# Fitting a minibinder to a cupin barrel

The target is a Cupin 2 conserved barrel domain-containing protein from the fungal group Marasmiineae, or possibly one domain of it. Its binding site combines strands bearing polar and hydrophobic side chains with loops rich in isoleucine and proline.

Target sequence: MSSSELPPLRRIVTSHDSQGSSNIQTDSQIIFESTPIAPGINIAPIWKVLEGLPTGDNNISDDGAKRQIEGLAPANGANVQITELAPGTITPNHRTSSIDCNFLLAGELVLVMENGSETVLTQVGDSVVMKGGMHLWKNPSPTQWCRWMTVLMSADPVVVDGKALTPMIK

Starting minibinder, 77 residues: SVLEMFQEIALKEAKEKYGDNAEVGKADMIDDSNVVVFVNVEFDDGTADVFAYYVKDYDPETGEYEVEEILPSNIFF

The two are predicted to dock like this:
């Protein structure tokens, strides 16, 4: 149950040699992480930016995927990750102070908004731009895993009638 | 209740680290001895975030347990 049947993915990180010629630093199979405390949800980190843009990351050798974000989203930066949901899995309902670009990679994925609307993503490349809204994701398939990529960029919160809609989970 | 006790444990940990303006957002029993608690925190500057606590291996006869902050960004978003 913790391991999907979806094809493995590859992560390539580039660099430069001492003479400034571009090259490949690492080339690896993506490892999805699962945990008994979030059954049916697997995460693969791609890169995290924690200290704002422009980032200094072009000039350091550490692996940004291994950085840790305190809280749900970076305060000033970005989190790029891939999520998989087991058949029938539903995420918690949550909000971040961010703008998130989501792209379907495999299977089908349902976006559920606060007003109860359900939007089904079915084609690879179907995308959702989440503008700091309360939402959840669900895998509508009783048999197939789904997979999507997120580029989450920290942002000012949504303000309604002068009041910020701050990060939270329900 | 046991769930209320787990929530109070997590809330105490969150308040010690992040400040007094914290409240439980969601708590999920994994089993009778293990729970994940999400805590919504508002900071003095008006910003806010969500933190997660794994309260684990609760023994009802001794009252012993372990608590660990976990990173909610590693679970979903």
């Amino acid at each position: 149950m913790s391991s999907s049947e979806l094809p493995p993915l590859r992560r390539i990180v580039t660099s430069h040699d001492s003479q400034g010629s571009s090259n490949i630093q690492t080339d690896s199979q993506i490892i999805f992480e699962s945990t008994p405390i979030a059954p049916g949800i697997n995460i693969a980190p791609i890169w995290k930016v924690l200290e704002g843009l422009p980032t200094g990351d072009n000039n350091i050798s550490d692996d940004g995927a291994k950085r840790q974000i305190e809280g749900l989203a970076p305060a000033n930066g970005a989190n790029v990750q891939i999520t998989e949901l087991a058949p029938g899995t539903i995420t918690p309902n949550h909000r971040t102070s961010s703008i998130d670009c989501n792209f379907l990679l495999a299977g089908e994925l349902v976006l559920v908004m606060e007003n109860g609307s359900e939007t089904v993503l079915t084609q690879v490349g179907d995308s959702v731009v989440m503008k700091g809204g309360m939402h959840l994701w669900k895998n509508p398939s009783p048999t197939q895993w789904c997979r999507w990529m997120t580029v989450l960029m920290s942002a000012d919160p949504v303000v309604v009638d002068g009041k910020a809609l701050t990060p939270m989970i329900k | 209740s046991v769930l209320e006790m787990f929530q109070e444990i997590a809330l105490k940990e969150a308040k010690e680290k992040y400040g007094d303006n914290a409240e439980v957002g969601k708590a999920d029993m994994i089993d009778d001895s293990n729970v994940v608690v999400f805590v919504n925190v508002e900071f003095d500057d008006g910003t806010a975030d969500v933190f997660a606590y794994y309260v684990k291996d609760y023994d009802p006869e001794t009252g012993e347990y372990e608590v660990e902050e976990i990173l909610p960004s590693n679970i979903f978003f």

All structures here are modeled, and the binding effects estimated from them have not been tested experimentally. Each candidate carries mutations in the binder and is compared with the current lead, initially the starting design.

## The C-terminus and the sheet face

Candidate 1. What follows from Tyr54 to Gln with Phe77 to Leu? Tyr54, on strand 3, touches target Ile37; the terminal Phe77 rests against target Gln81, Thr150 and Leu152.

Result: Predicted affinity is about the same, and the lead stands. Both replacements keep those contacts, and residue 77 retains its backbone hydrogen bonds to target His94 and Trp137, suggesting that neither ring is essential.

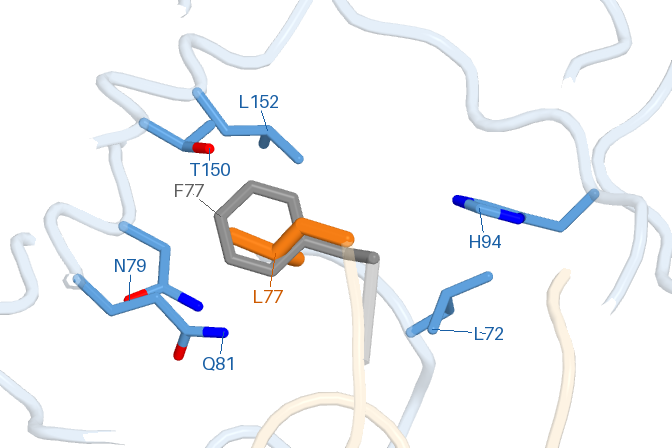
Phe77 to Leu near target Gln81, Thr150 and Leu152, with the old side chain gray, the new one orange and target residues blue. These views use one predicted model apiece and draw its polar contacts as dashes; the description keeps to bonds found in a majority of the models.

Candidate 2. Phe38, on strand 2, lies against target Ile169. How does Phe38 to Asp fare?

Result: Computed binding goes down, and the mutation is dropped. The candidate cannot be placed reliably on the target. A short, charged side chain probably makes a poor partner for isoleucine.

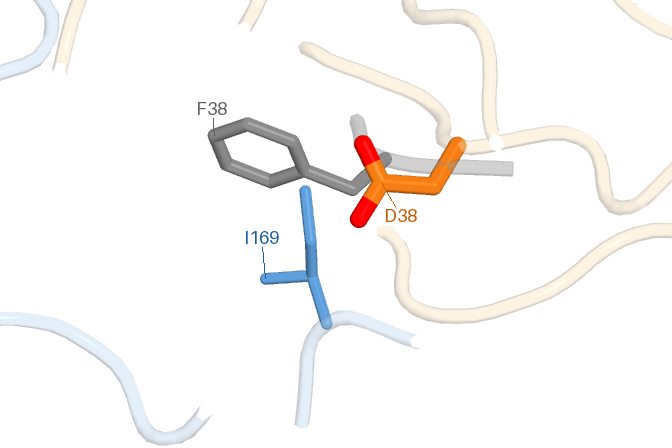
Phe38 to Asp, shown with target Ile169.

Candidate 3. What about Ala48 to Gln, Leu71 to Asn and Phe77 to Leu together? Ala48 on strand 3 meets target Thr166, loop residue Leu71 meets target Gln68 and Glu70, and Phe77 sits as before.

Result: This is a poorer predicted binder and is set aside. Gln48 and Leu77 keep the old contacts, while Asn71 hydrogen-bonds to target Gln68 in place of leucine's packing. That trade may be unfavorable, but no mutation can be blamed alone.

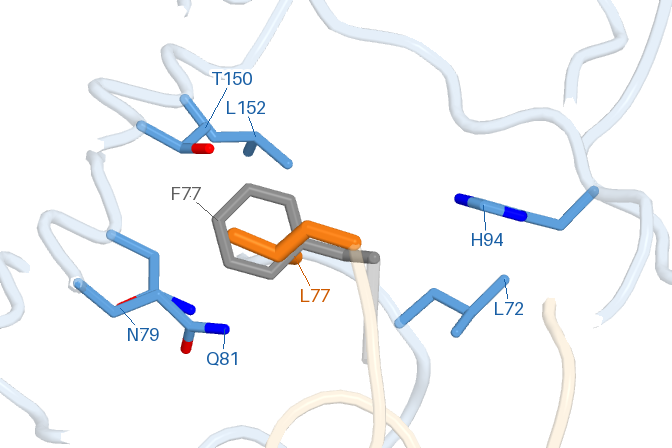
Phe77 to Leu beside target Gln81, His94, Thr150 and Leu152.

## Along the target's Gln68–Ala73 loop

Candidate 4. Does Leu71 to Met matter, where leucine touches target Gln68 and Glu70?

Result: Computed binding holds steady, so Leu71 stays. Methionine touches target Gln68 and Ile69, apparently an even exchange.

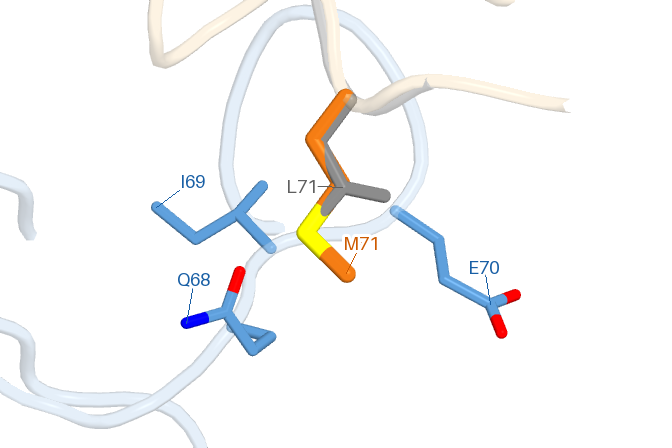
Leu71 to Met with target Gln68, Ile69 and Glu70.

Candidate 5. Asp49, on strand 3, contacts target Gly71 and hydrogen-bonds to the backbone of target Leu72. What does Asp49 to Asn do?

Result: Predicted affinity hardly moves, and Asp49 remains. Asparagine adds hydrogen bonds to the target backbone at Glu70 and Ala73, which may merely replace bonds to water.

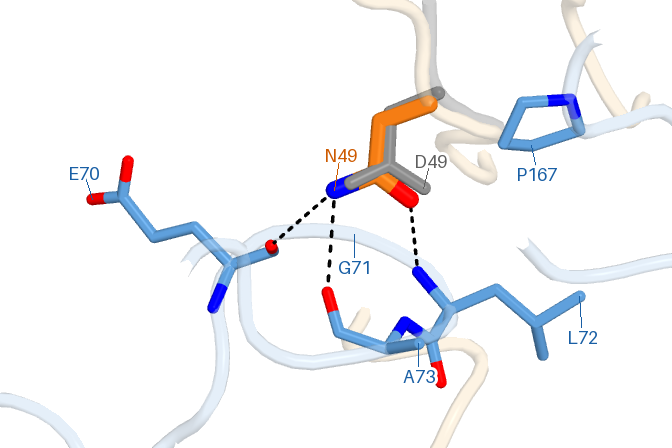
Asp49 to Asn alongside target Glu70, Gly71, Leu72 and Ala73.

## Around the target's Ile169 and Ile37

Candidate 6. What happens with Phe38 to Tyr, at the ring touching target Ile169?

Result: Predicted affinity rises, making this the current lead. Tyrosine keeps target Ile169 and also reaches target Pro92, so spanning two loops may help. Elsewhere, binder Ser73 gains a backbone hydrogen bond with target Gly71, and binder Tyr54 meets target Pro36.

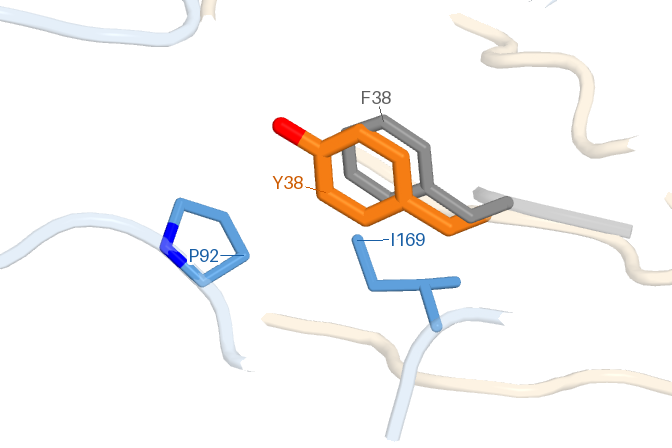
Phe38 to Tyr with target Pro92 and Ile169.

Candidate 7. Tyr54 now touches target Pro36 and Ile37. How does Tyr54 to His compare?

Result: Computed binding is similar, and Tyr54 is retained. Histidine keeps only target Ile37. Tyrosine, glutamine and histidine all reach that residue, which may explain the position's tolerance.

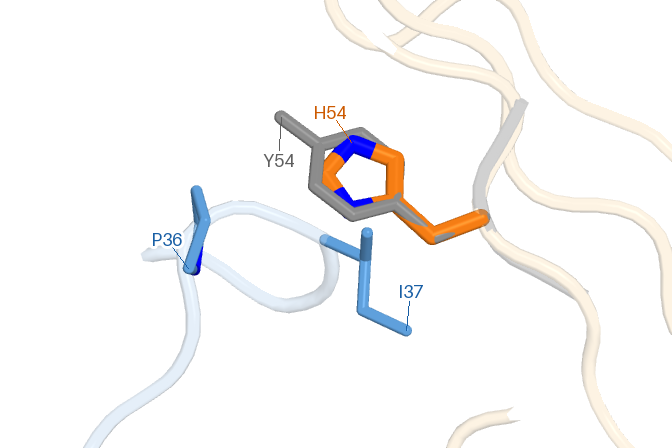
Tyr54 to His near target Pro36 and Ile37.

Candidate 8. What comes of Tyr38 to Met, where the ring spans target Pro92 and Ile169?

Result: The candidate is predicted to bind worse, so tyrosine stays. Methionine holds target Ile169 but loses Pro92, and contacts with target Gln68 and Glu70 are lost elsewhere. A flexible chain seems a poor substitute for tyrosine's rigid reach.

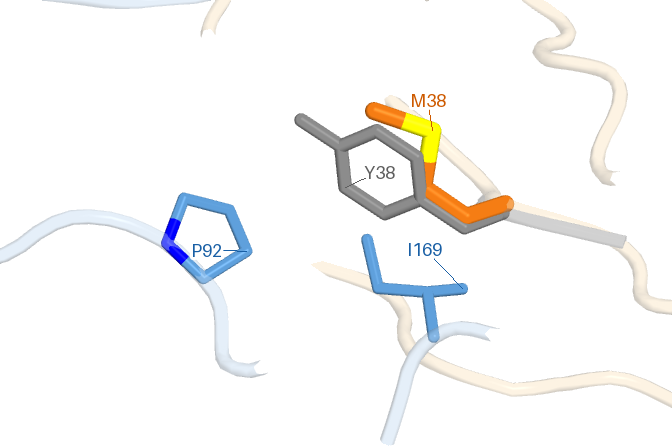
Tyr38 to Met with target Pro92 and Ile169.

## The binder's tail and neighboring strands

Candidate 9. Ile75, in the C-terminal loop, leans on target Thr35 and Ile37. What is the effect of Ile75 to Pro?

Result: Predicted affinity falls sharply, and the mutation is discarded. Proline only grazes target Ala38, Ile41, Ile43, Gln81 and Thr83, while binder Pro72 loses target Leu72 and binder Ser73 loses its hydrogen bond to target Ile69. Proline's constrained backbone probably distorts the tail.

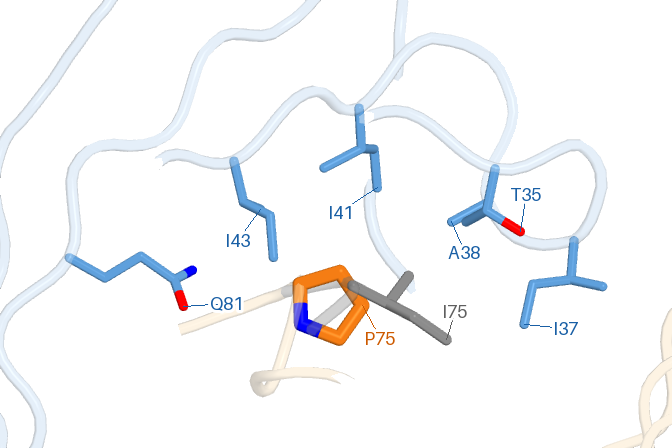
Ile75 to Pro among target Thr35, Ile37, Ala38, Ile41, Ile43 and Gln81.

Candidate 10. Lys26, on strand 1, touches target Lys170; loop residue Ser73 contacts target Ile69 and Leu72 and hydrogen-bonds to the former's backbone. How do Lys26 to Tyr and Ser73 to Val perform?

Result: Predicted affinity stays level, and neither is kept. Tyr26 adds target Pro92, while Val73 preserves the packing without the bond to Ile69. The effects may cancel, or both may be small.

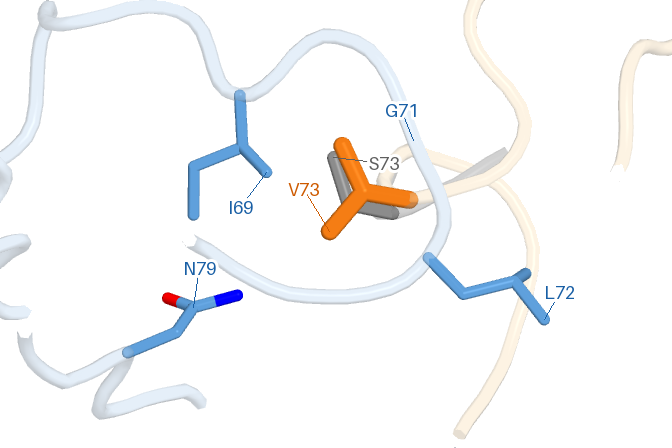
Ser73 to Val near target Ile69, Gly71, Leu72 and Asn79.

Candidate 11. What about Lys26 to Leu alone, again beside target Lys170?

Result: Computed binding is essentially unchanged, leaving Lys26 in place. Leucine trades target Lys170 for Pro92 and Ile169, suggesting that hydrophobic contact from this position adds little.

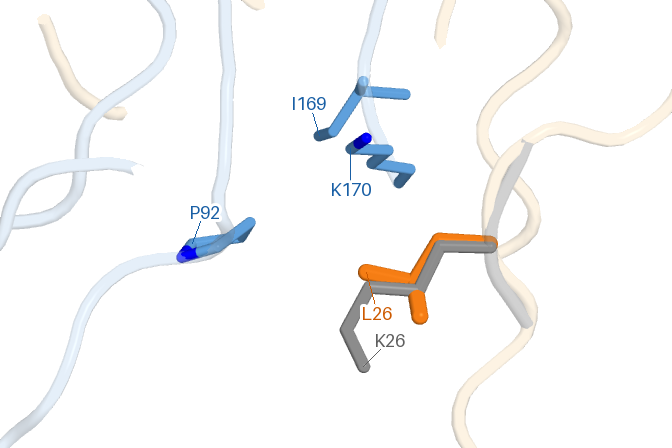
Lys26 to Leu with target Pro92, Ile169 and Lys170.

Candidate 12. What do Val36 to Leu, Val50 to Ala and Phe77 to Met do together? Val36 on strand 2 touches target Ile37; Val50 on strand 3 touches target Leu72, Met168 and Ile169; Phe77 touches target Asn79, Gln81, Thr150 and Leu152.

Result: Computed binding goes up, and all three enter the current lead. Leu36 and Met77 keep the same partners, Ala50 loses target Met168, and binder Pro72 gains target Ile169. These contacts do not clearly explain the gain.

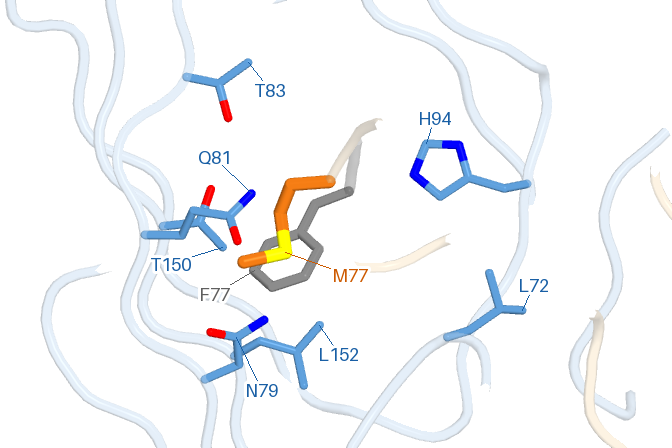
Phe77 to Met among target Asn79, Gln81, His94, Thr150 and Leu152.

Candidate 13. Leu36 sits against target Ile37. What does the reversal, Leu36 to Val, bring?

Result: This better predicted binder becomes the current lead. Valine still touches target Ile37, while binder Ala50 and Tyr54 recover target Met168 and Pro36, respectively. The smaller, strand-favoring residue may seat the sheet better. The previous gain therefore likely comes from Ala50, Met77 or both.

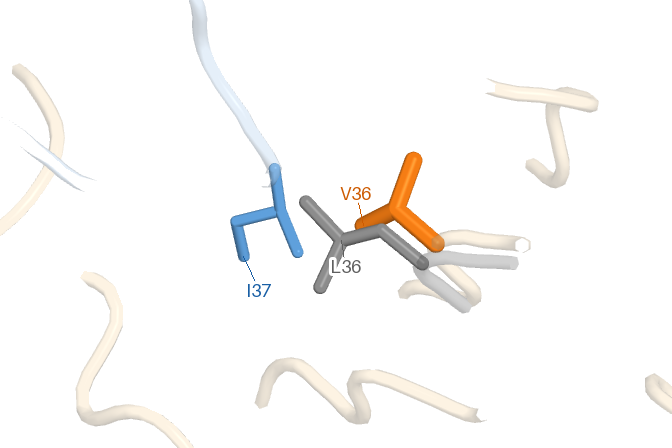
Leu36 to Val beside target Ile37.

Candidate 14. In the tail, Leu71 now touches target Gln68, and Phe76 touches target Pro92, His94 and Ile169. How do Leu71 to Ser and Phe76 to Met fare?

Result: Predicted affinity is higher, and both are carried forward. Ser71 hydrogen-bonds to the target backbone at Ile69 and Gly71, as binder Ser73 gives up bonds to those residues. Met76 keeps the ring's partners and adds target Leu72. Either rearranged bonding or a more adaptable side chain could be responsible.

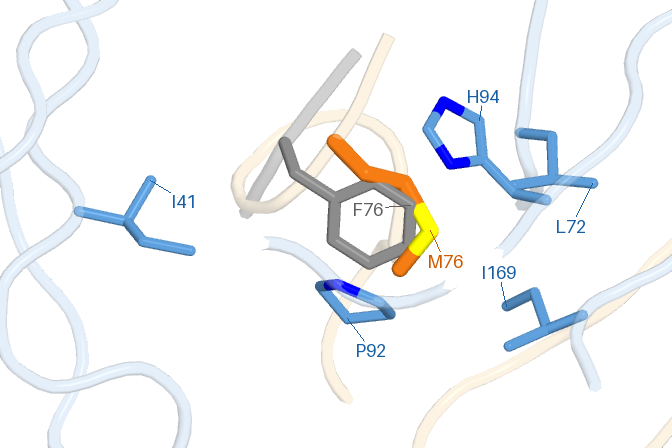
Phe76 to Met near target Leu72, Pro92, His94 and Ile169.

Candidate 15. Met77 lies against target Asn79, Gln81, Thr150 and Leu152. What follows from Met77 to Asn?

Result: The candidate is predicted to bind about equally well, so Met77 stays. Asparagine loses target Asn79 and Leu152 but hydrogen-bonds to target Gln81 and Thr83, perhaps in compensation. Its backbone still bonds to target His94, His135 and Trp137.

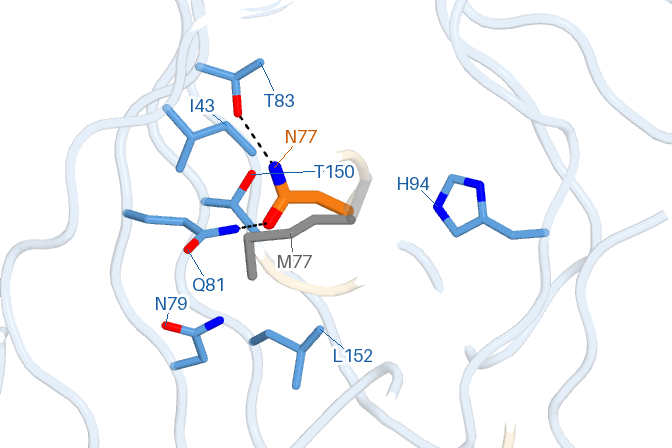
Met77 to Asn among target Asn79, Gln81, Thr83, Thr150 and Leu152.

## The whole interface

Candidate 14 is the best overall, with far higher predicted affinity than the start. It carries Phe38 to Tyr, Val50 to Ala, Leu71 to Ser, Phe76 to Met and Phe77 to Met.

Final sequence: SVLEMFQEIALKEAKEKYGDNAEVGKADMIDDSNVVVYVNVEFDDGTADAFAYYVKDYDPETGEYEVEEISPSNIMM

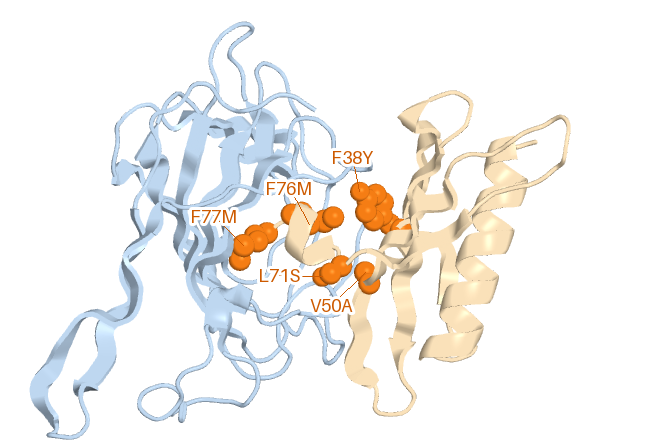
The final complex, with the target pale blue, the binder pale orange and side chains that differ from the start as orange spheres.

The predictions favor a binder whose tail ends in backbone hydrogen bonds to target His94, His135 and Trp137, with some freedom in side chain 77. Before it come hydrophobic Ile75 and Met76, and a small hydrogen-bonding Ser71. On the sheet, they favor Tyr38 spanning target Pro92 and Ile169, compact Val36 against target Ile37, and small Ala50 against target Leu72, Met168 and Ile169. Ala50 with Met77, and Ser71 with Met76, are supported only as pairs.

The substitutions tried at binder positions 26, 49 and 54 make little computed difference. The predictions argue against aspartate or methionine at 38, leucine at 36 and, above all, proline at 75.